# Minibinder variants against Protein yippee-like

The target was Protein yippee-like from Pentapetalae.

Target sequence: MDNMISISPRLYACYNCHNHVALHDDIVSKTFRVLAIRRLAHHGRAFLFSHVMNVVTGIVHEQQMLTGLHRVAEVSCSDCGEVLGWTYEKAYEETQKYKEGKTVLEKFKIVKDNW

Starting binder: MTVKSVKKAQREFLAAVRADAKEIFKKEPKDFKLFMKLVKKMLRSMLKQVKESLAKGEEPDPHLVVPIDLKDPKQIVRANQ

Here is the predicted structure of the unmutated complex.
Amino acid sequence: MDNMISISPRLYACYNCHNHVALHDDIVSKTFRVLAIRRLAHHGRAFLFSHVMNVVTGIVHEQQMLTGLHRVAEVSCSDCGEVLGWTYEKAYEETQKYKEGKTVLEKFKIVKDNW
Amino acid sequence: MTVKSVKKAQREFLAAVRADAKEIFKKEPKDFKLFMKLVKKMLRSMLKQVKESLAKGEEPDPHLVVPIDLKDPKQIVRANQ
Repeated sequence: MDNMISISPRLYACYNCHNHVALHDDIVSKTFRVLAIRRLAHHGRAFLFSHVMNVVTGIVHEQQMLTGLHRVAEVSCSDCGEVLGWTYEKAYEETQKYKEGKTVLEKFKIVKDNW
Repeated sequence: MTVKSVKKAQREFLAAVRADAKEIFKKEPKDFKLFMKLVKKMLRSMLKQVKESLAKGEEPDPHLVVPIDLKDPKQIVRANQ
């Protein structure tokens, strides 16, 4: 069985510095739309990931969303400091608890790498 | 940052959300209407906060975000009934 092809994972990298931040296979949802004050010109899609790598988590804060109160923290690239999205530390509504521990990365902040 | 630029971004965002929601709720027009009302309410709250900050000569709160996951949009409607 030595003919198995070694498959490098499909990666997403920080758009600014190309640090690797997520795996394509870790996407849980591709259907987020986001409007953020930090990035008015780039409102668009975002992906929810079960895991991310090489990021720094900021200060946790509470935020009221359409789906109820959440505790969230910004995530930034560990190499260049660009804010890439946020992570859900806590969801107060039972129907939203599937997001806990998961991270949203804005699509325009990441680029495909090794595809 | 200006109120005009925020309004422009909100219009573009709302148009994109409306197009998605119209398909999702095509058999449930009451739920479509309620969903769009909730989205507009969030956008009005964001705009109000922006206007208040700018009137004081301050930058708006950088954490202001409206995220919508369209994977389970009926859950959004139920949670707000």

All structures and effects on binding described here were computed, not measured.

## The binder's strand and first two helices

The first mutant had histidine in place of the binder's Asp69, and the predicted effect on affinity was severely detrimental. In the starting parent, this strand residue hydrogen-bonded to target Ser29 and Thr31 and lay against Phe32. The mutant could not be placed reliably on the target, so a need for the small hydrogen-bond acceptor was only an inference.

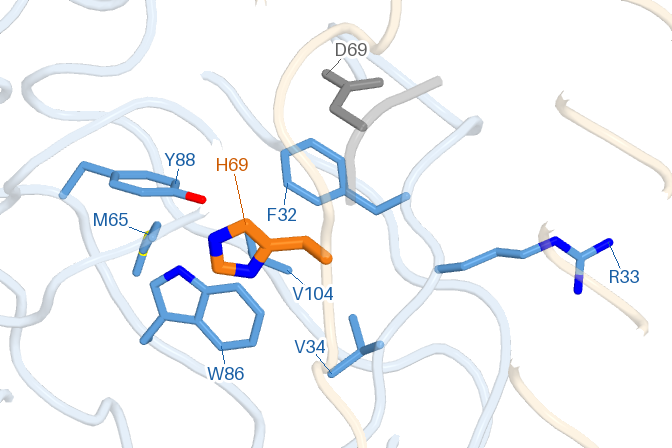
Histidine (orange) in place of Asp69 (gray), laid onto the parent's pose, with target residues including Phe32 and Arg33 in blue. In every panel, a dashed line is a polar contact in that particular model; the discussion ignores those that don't recur across predictions.

The binder bearing threonine in place of Glu12, in helix 1, was predicted to engage the target about as tightly as the parent. Glutamate had touched and hydrogen-bonded to target His43, whereas threonine found no lasting partner. That bond appeared dispensable, and the parent stayed unchanged.

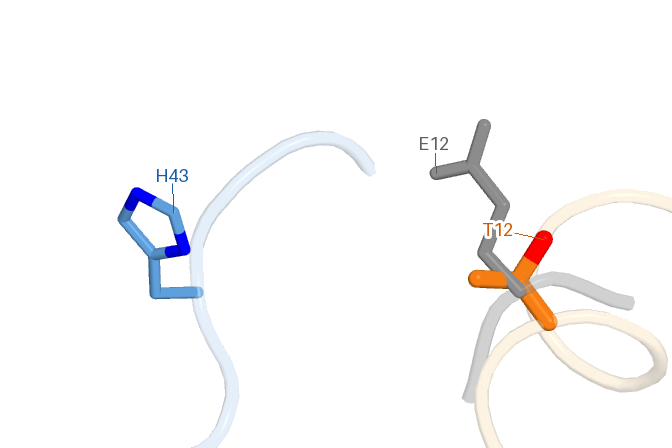
Threonine in place of Glu12, with target His43.

Leucine in place of Val66, together with phenylalanine in place of Pro67, was modelled as unfavorable for binding. Both sat in the strand. The leucine kept the backbone bond to target Leu35 and reached target Leu66, while the phenylalanine added target Val34 to proline's partners, Met65 and Trp86. Elsewhere, backbone bonds from the binder to target Arg38 and Thr31 disappeared. The added bulk may have shifted the strand, but neither replacement could be blamed alone, and both were dropped.

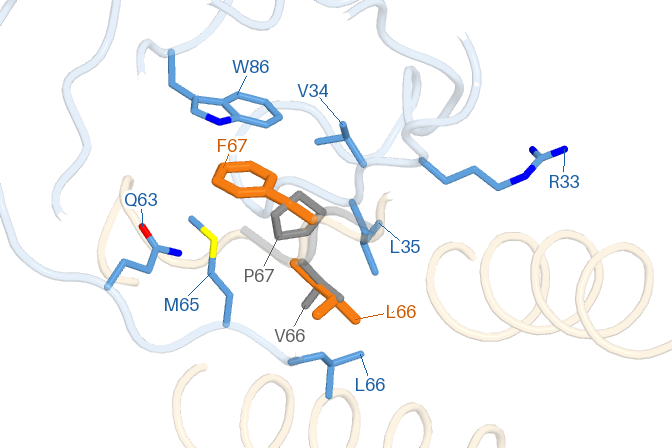
Leucine and phenylalanine in place of Val66 and Pro67, with target Val34, Leu35, Met65, Leu66 and Trp86.

In helix 2, isoleucine in place of Leu38 kept predicted binding steady. A glancing contact with target Leu66 became firmer, while binder His63 lost its backbone bond to target Gln63. The two similar aliphatic side chains seemed interchangeable, and leucine was retained.

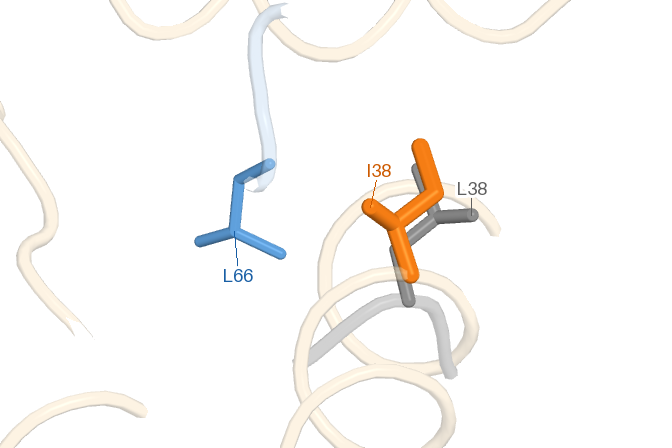
Isoleucine in place of Leu38, with target Leu66.

## The strand, its preceding loop and the nearby helices

Phenylalanine in place of Leu64 rendered the binder more potent in predicted binding, and this mutant became the parent. Like leucine, the new loop residue rested on target Ile37 and paired with its backbone. Binder Asp20, Leu70 and Asp72 gained packing with target Arg33, Thr31 and Thr67, respectively, although binder Val50, Pro62 and His63 lost contacts. The larger ring may have filled the space beside target Ile37 better, but its unchanged contacts offered no clear explanation.

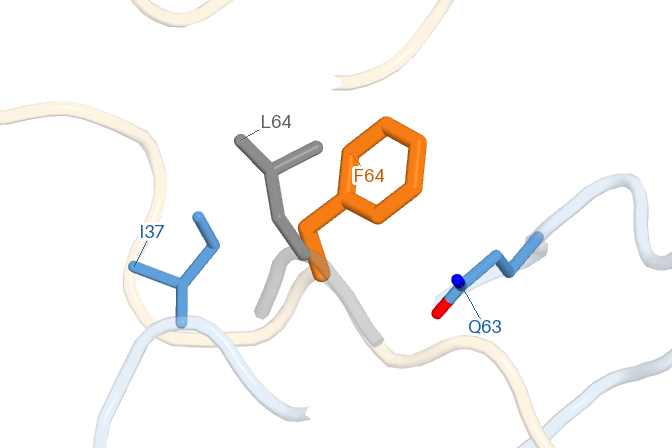
Phenylalanine in place of Leu64, with target Ile37 and Gln63.

For the mutant with alanine in place of Pro67 and glutamate in place of Gln75, binding was expected to be weaker than the parent's. Proline had touched target Phe32, Met65 and Trp86, of which alanine reached only Trp86. In helix 3, position 75 traded a hydrogen bond to target Gln96 for packing against Thr95. Either loss could have mattered, and the pair was set aside.

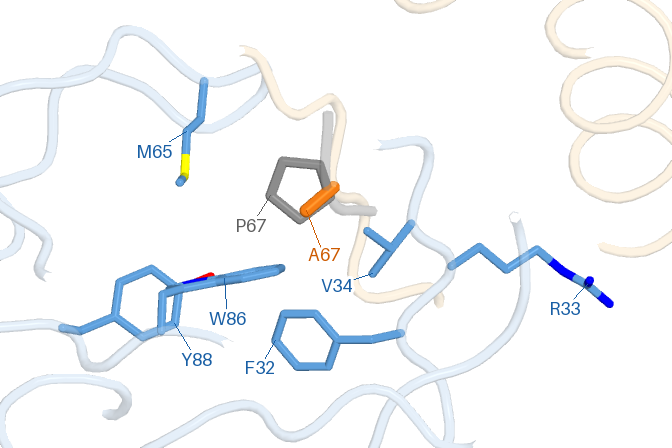
Alanine in place of Pro67, with target Phe32, Met65 and Trp86.

With tyrosine in place of Val17 and isoleucine in place of Asp69, the computed effect on affinity was strongly detrimental. No reliable pose emerged, and neither was kept. Val17, in helix 1, had only grazed target Arg33. Isoleucine's side chain cannot reproduce aspartate's hydrogen bonds to target Ser29 and Thr31, a plausible cause given the histidine result, though the tyrosine could also have contributed.

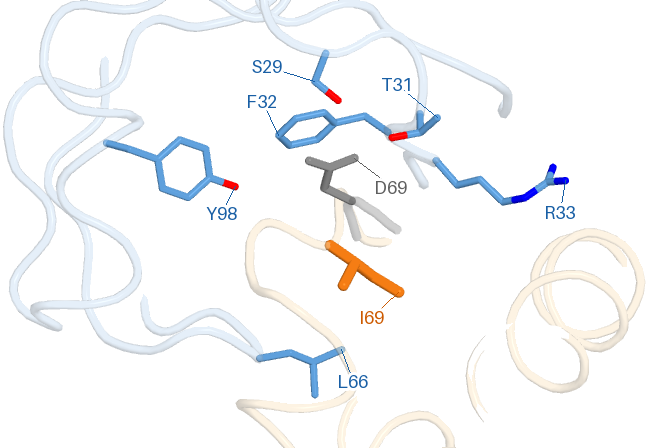
Isoleucine in place of Asp69, laid onto the parent's pose, with target Ser29, Thr31 and Phe32.

The binder bearing tyrosine in place of Met46 and leucine in place of Val66 was modelled as engaging the target about as tightly as the parent. In helix 2, the tyrosine kept methionine's contact with target Ile37 but lost Leu35. The new leucine preserved the strand pairing and again reached target Leu66. Gains and losses may have cancelled, and the parent was retained.

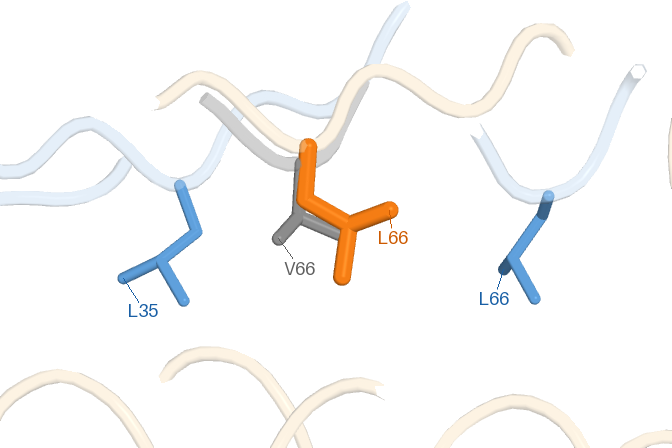
Leucine in place of Val66, with target Leu35 and Leu66.

Threonine in place of Met42 was computed to be neutral for binding and was not carried forward. Methionine had extended from helix 2 onto target Met65 and Leu66, whereas the shorter threonine merely brushed Leu66. This nonpolar contact apparently contributed little.

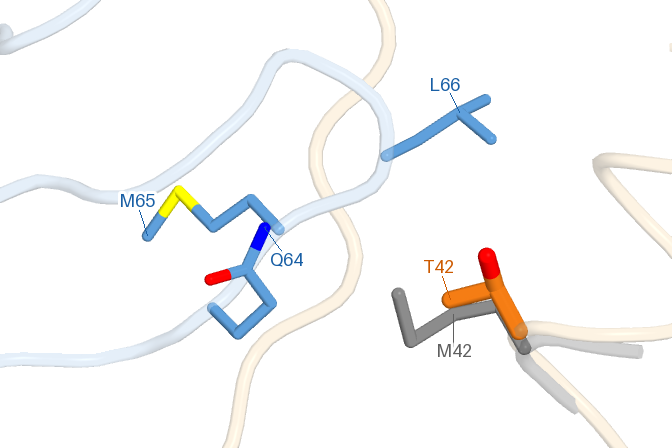
Threonine in place of Met42, with target Gln64, Met65 and Leu66.

## Polar surfaces around the strand

In helix 3, tryptophan in place of Lys71 sharply lowered predicted binding and was rejected. Lysine had made only faint contact with target Val28 and Tyr98, and the tryptophan's backbone bonded to target Thr31. The packing that binder Asp20, Leu70 and Asp72 had gained earlier was lost. A bulky ring may fit poorly here, but the contacts did not account for so large a drop.

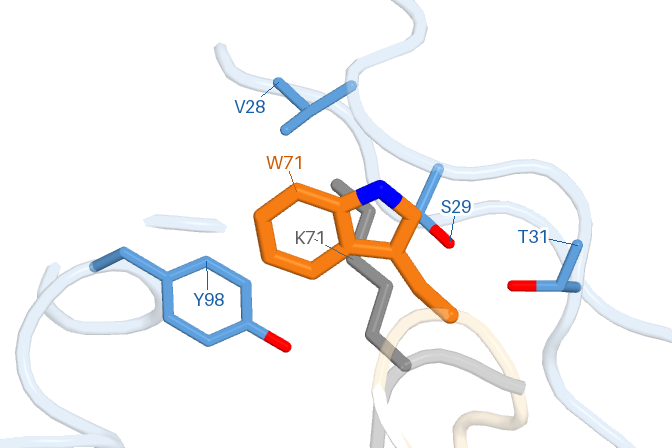
Tryptophan in place of Lys71, with target Val28, Ser29, Thr31 and Tyr98.

Glutamate in place of Pro67 left the binder neither more nor less potent in predicted binding. It gave up target Phe32 but still lay against Met65 and Trp86, and it added a hydrogen bond to target Tyr88 and a salt bridge to Lys99. These polar gains may only have repaid the lost packing and the cost of partly burying a charge. Proline stayed.

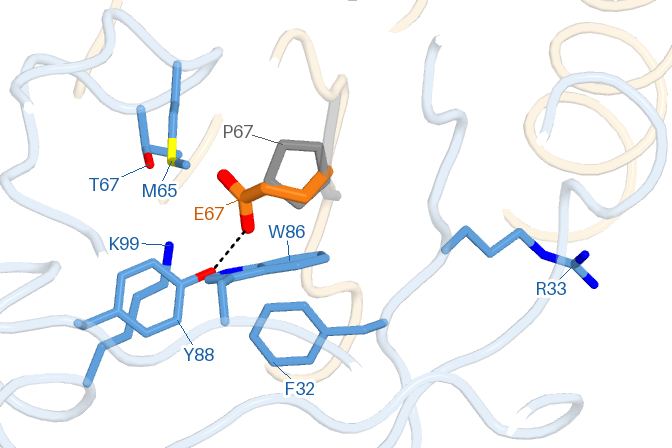
Glutamate in place of Pro67, with target Met65, Trp86, Tyr88 and Lys99.

For the mutant with tryptophan in place of Ala16 and glutamate in place of His63, expected binding was on par with the parent's. In helix 1, the tryptophan spread beyond target Arg33 to His43, Gly44 and Arg45. In the loop, histidine's hydrogen bond to target Glu74 gave way to one with His61, leaving the new carboxylate close to that of Glu74. Repulsion may have offset the broader packing, and neither replacement was adopted.

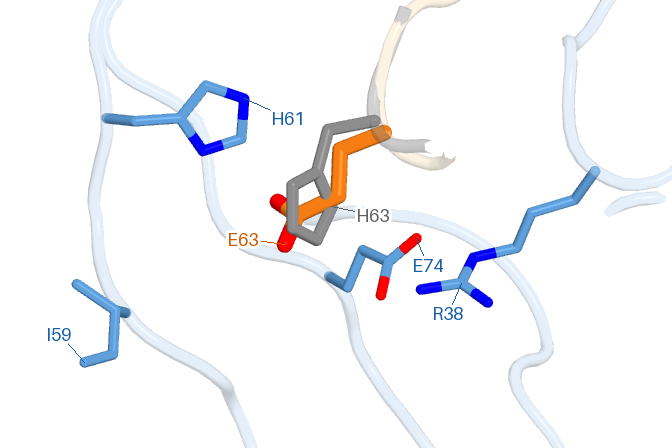
Glutamate in place of His63, with target His61 and Glu74.

## Packing around target Leu35 and Leu66

With tryptophan in place of Val66 and histidine in place of Ile76, the predicted effect on affinity was detrimental. The tryptophan kept the backbone bond to target Leu35 and touched Ile37, which binder Met46 no longer reached. In helix 3, the histidine lost isoleucine's hold on target Leu66 and Thr67 and only skimmed Gln96 and Tyr98. Crowding, lost nonpolar contact or both could have been responsible, and the pair was discarded.

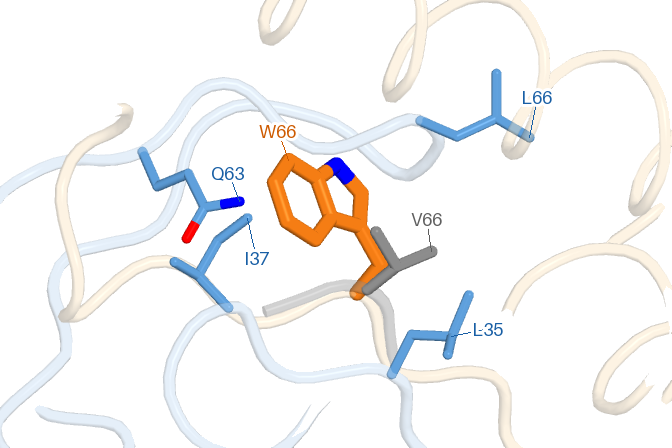
Tryptophan in place of Val66, with target Leu35, Ile37, Gln63 and Leu66.

The binder bearing only tyrosine in place of Met46 was predicted to engage the target less tightly than the parent. Contact with target Leu35 was again lost, and a new hydrogen bond to Gln63 apparently did not compensate, so methionine stayed. Because the same tyrosine had been neutral alongside leucine in place of Val66, that leucine had probably made up for it.

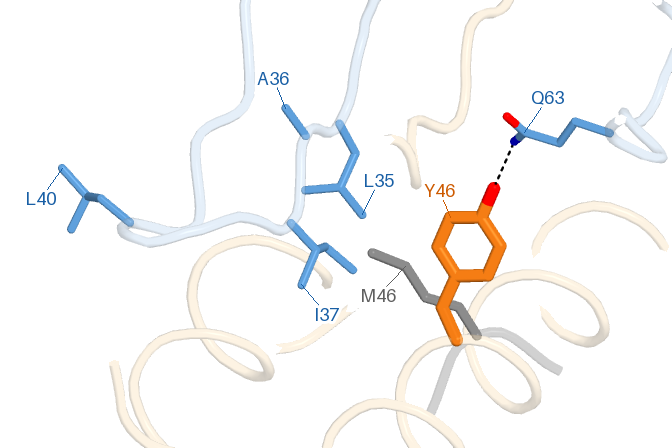
Tyrosine in place of Met46, with target Leu35, Ile37 and Gln63.

Threonine in place of Phe13 was modelled as highly unfavorable for binding and was not kept. From helix 1, the ring had covered target Arg33, Val34 and Leu35, whereas threonine touched only His43. Binder Asp69 also lost its bond to target Ser29. A broad nonpolar face over the target's strand therefore seemed important.

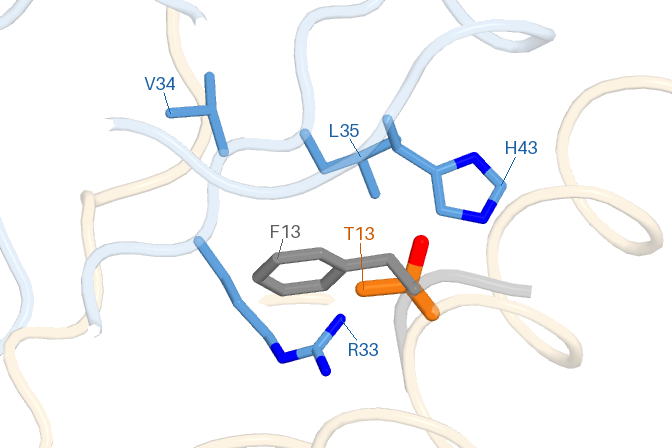
Threonine in place of Phe13, with target Arg33, Val34, Leu35 and His43.

## Around target Arg33, Trp86 and His43

At the start of helix 3, methionine in place of Leu70 raised predicted binding and was carried into the parent. The backbone bond to target Thr31 persisted, while packing moved from Thr31 to Arg33, and binder Asp72 gained a hydrogen bond to target Tyr98. The longer, flexible side chain may have lain more comfortably along the arginine's aliphatic stem.

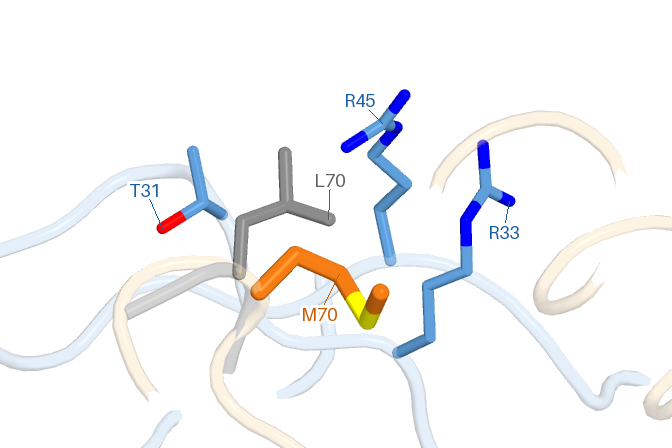
Methionine in place of Leu70, with target Thr31, Arg33 and Arg45.

Alanine in place of Pro67, this time alone, rendered the binder less potent in modelled binding. It again lost target Phe32 and Met65 and kept only Trp86, suggesting that it had contributed to the earlier decline when paired with glutamate at position 75. A methyl group was probably too small for this site, and proline was retained.

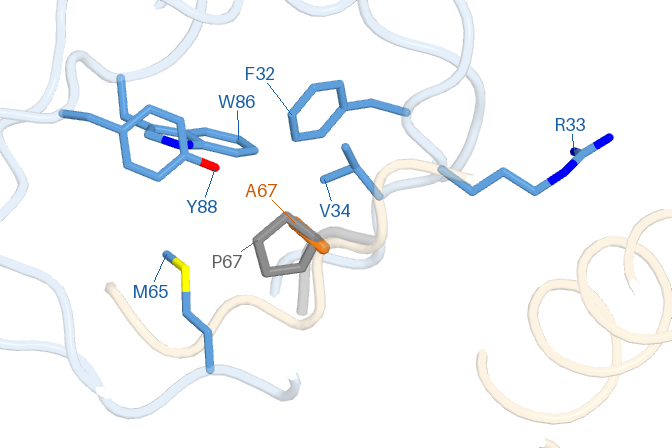
Alanine in place of Pro67, with target Phe32, Met65 and Trp86.

For the mutant with methionine in place of Val65 and alanine in place of Pro73, binding was expected to be stronger than the parent's, and both were carried forward. In the strand, methionine kept valine's contact with target Ala36 and its backbone bond to Gln63, and also reached Trp86. Neither residue at position 73 touched the target steadily. The added packing was a plausible cause, but an effect of alanine on helix 3 could not be separated from it.

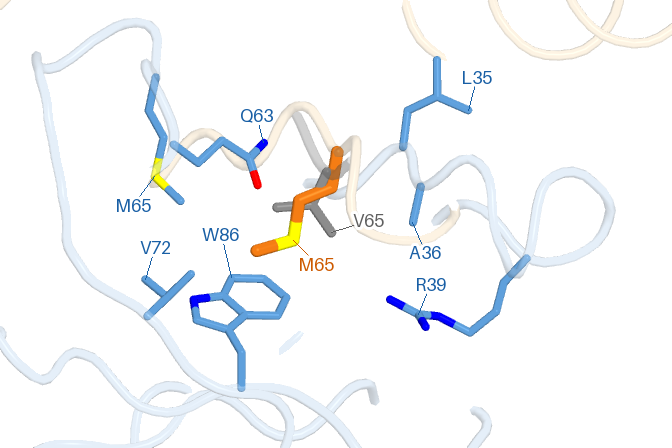
Methionine in place of Val65, with target Ala36, Gln63 and Trp86.

With lysine in place of Glu12, essentially no effect on affinity was expected, and the parent stood. Like threonine, lysine lost the hydrogen bond to target His43 and made no stable contact of its own. Even reversing the charge here seemed to matter little.

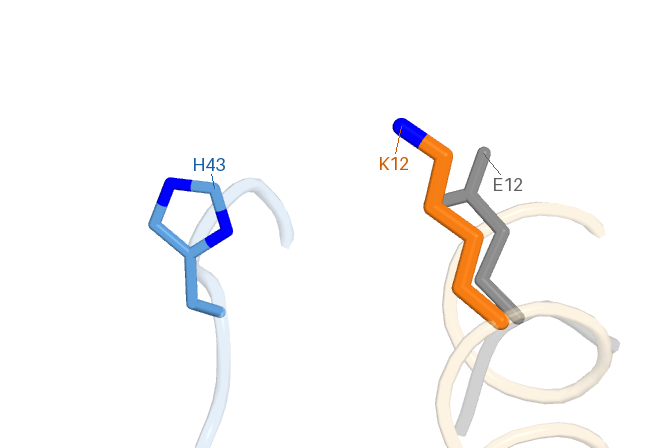
Lysine in place of Glu12, with target His43.

## The interface as a whole

The best design in the series combined phenylalanine in place of Leu64, methionine in place of both Val65 and Leu70, and alanine in place of Pro73. Its complex was modelled with confidence, and its predicted binding was far better than the starting binder's.

Final sequence: MTVKSVKKAQREFLAAVRADAKEIFKKEPKDFKLFMKLVKKMLRSMLKQVKESLAKGEEPDPHFMVPIDMKDAKQIVRANQ

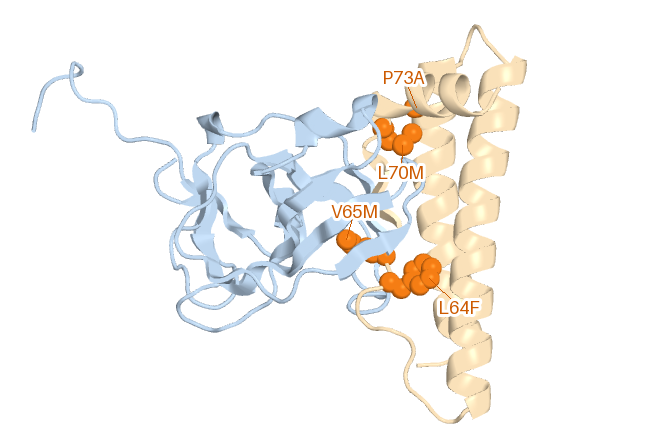
The final complex, with the target pale blue, the binder pale orange and side chains that differ from the start as orange spheres.

The predictions favored a binder whose backbone at positions 64, 66, 68 and 70 paired with target Ile37, Leu35, Arg33 and Thr31. Along that stretch they preferred an aromatic ring at 64 and flexible methionines at 70 and 65, the latter tested only with alanine at 73. Position 67 was best served by a side chain reaching target Met65 and Trp86 without great bulk, as proline and glutamate did. Binder Asp69 supplied compact hydrogen bonding to target Ser29 and Thr31, while binder Phe13 and Met46 provided nonpolar cover around target Leu35.

The predictions argued most strongly against replacing binder Asp69, shrinking Phe13 or putting tryptophan at 71, and also against alanine at 67 or tyrosine alone at 46. Binder positions 12, 38 and 42 tolerated the replacements tried, and extra contacts did not by themselves ensure better predicted binding.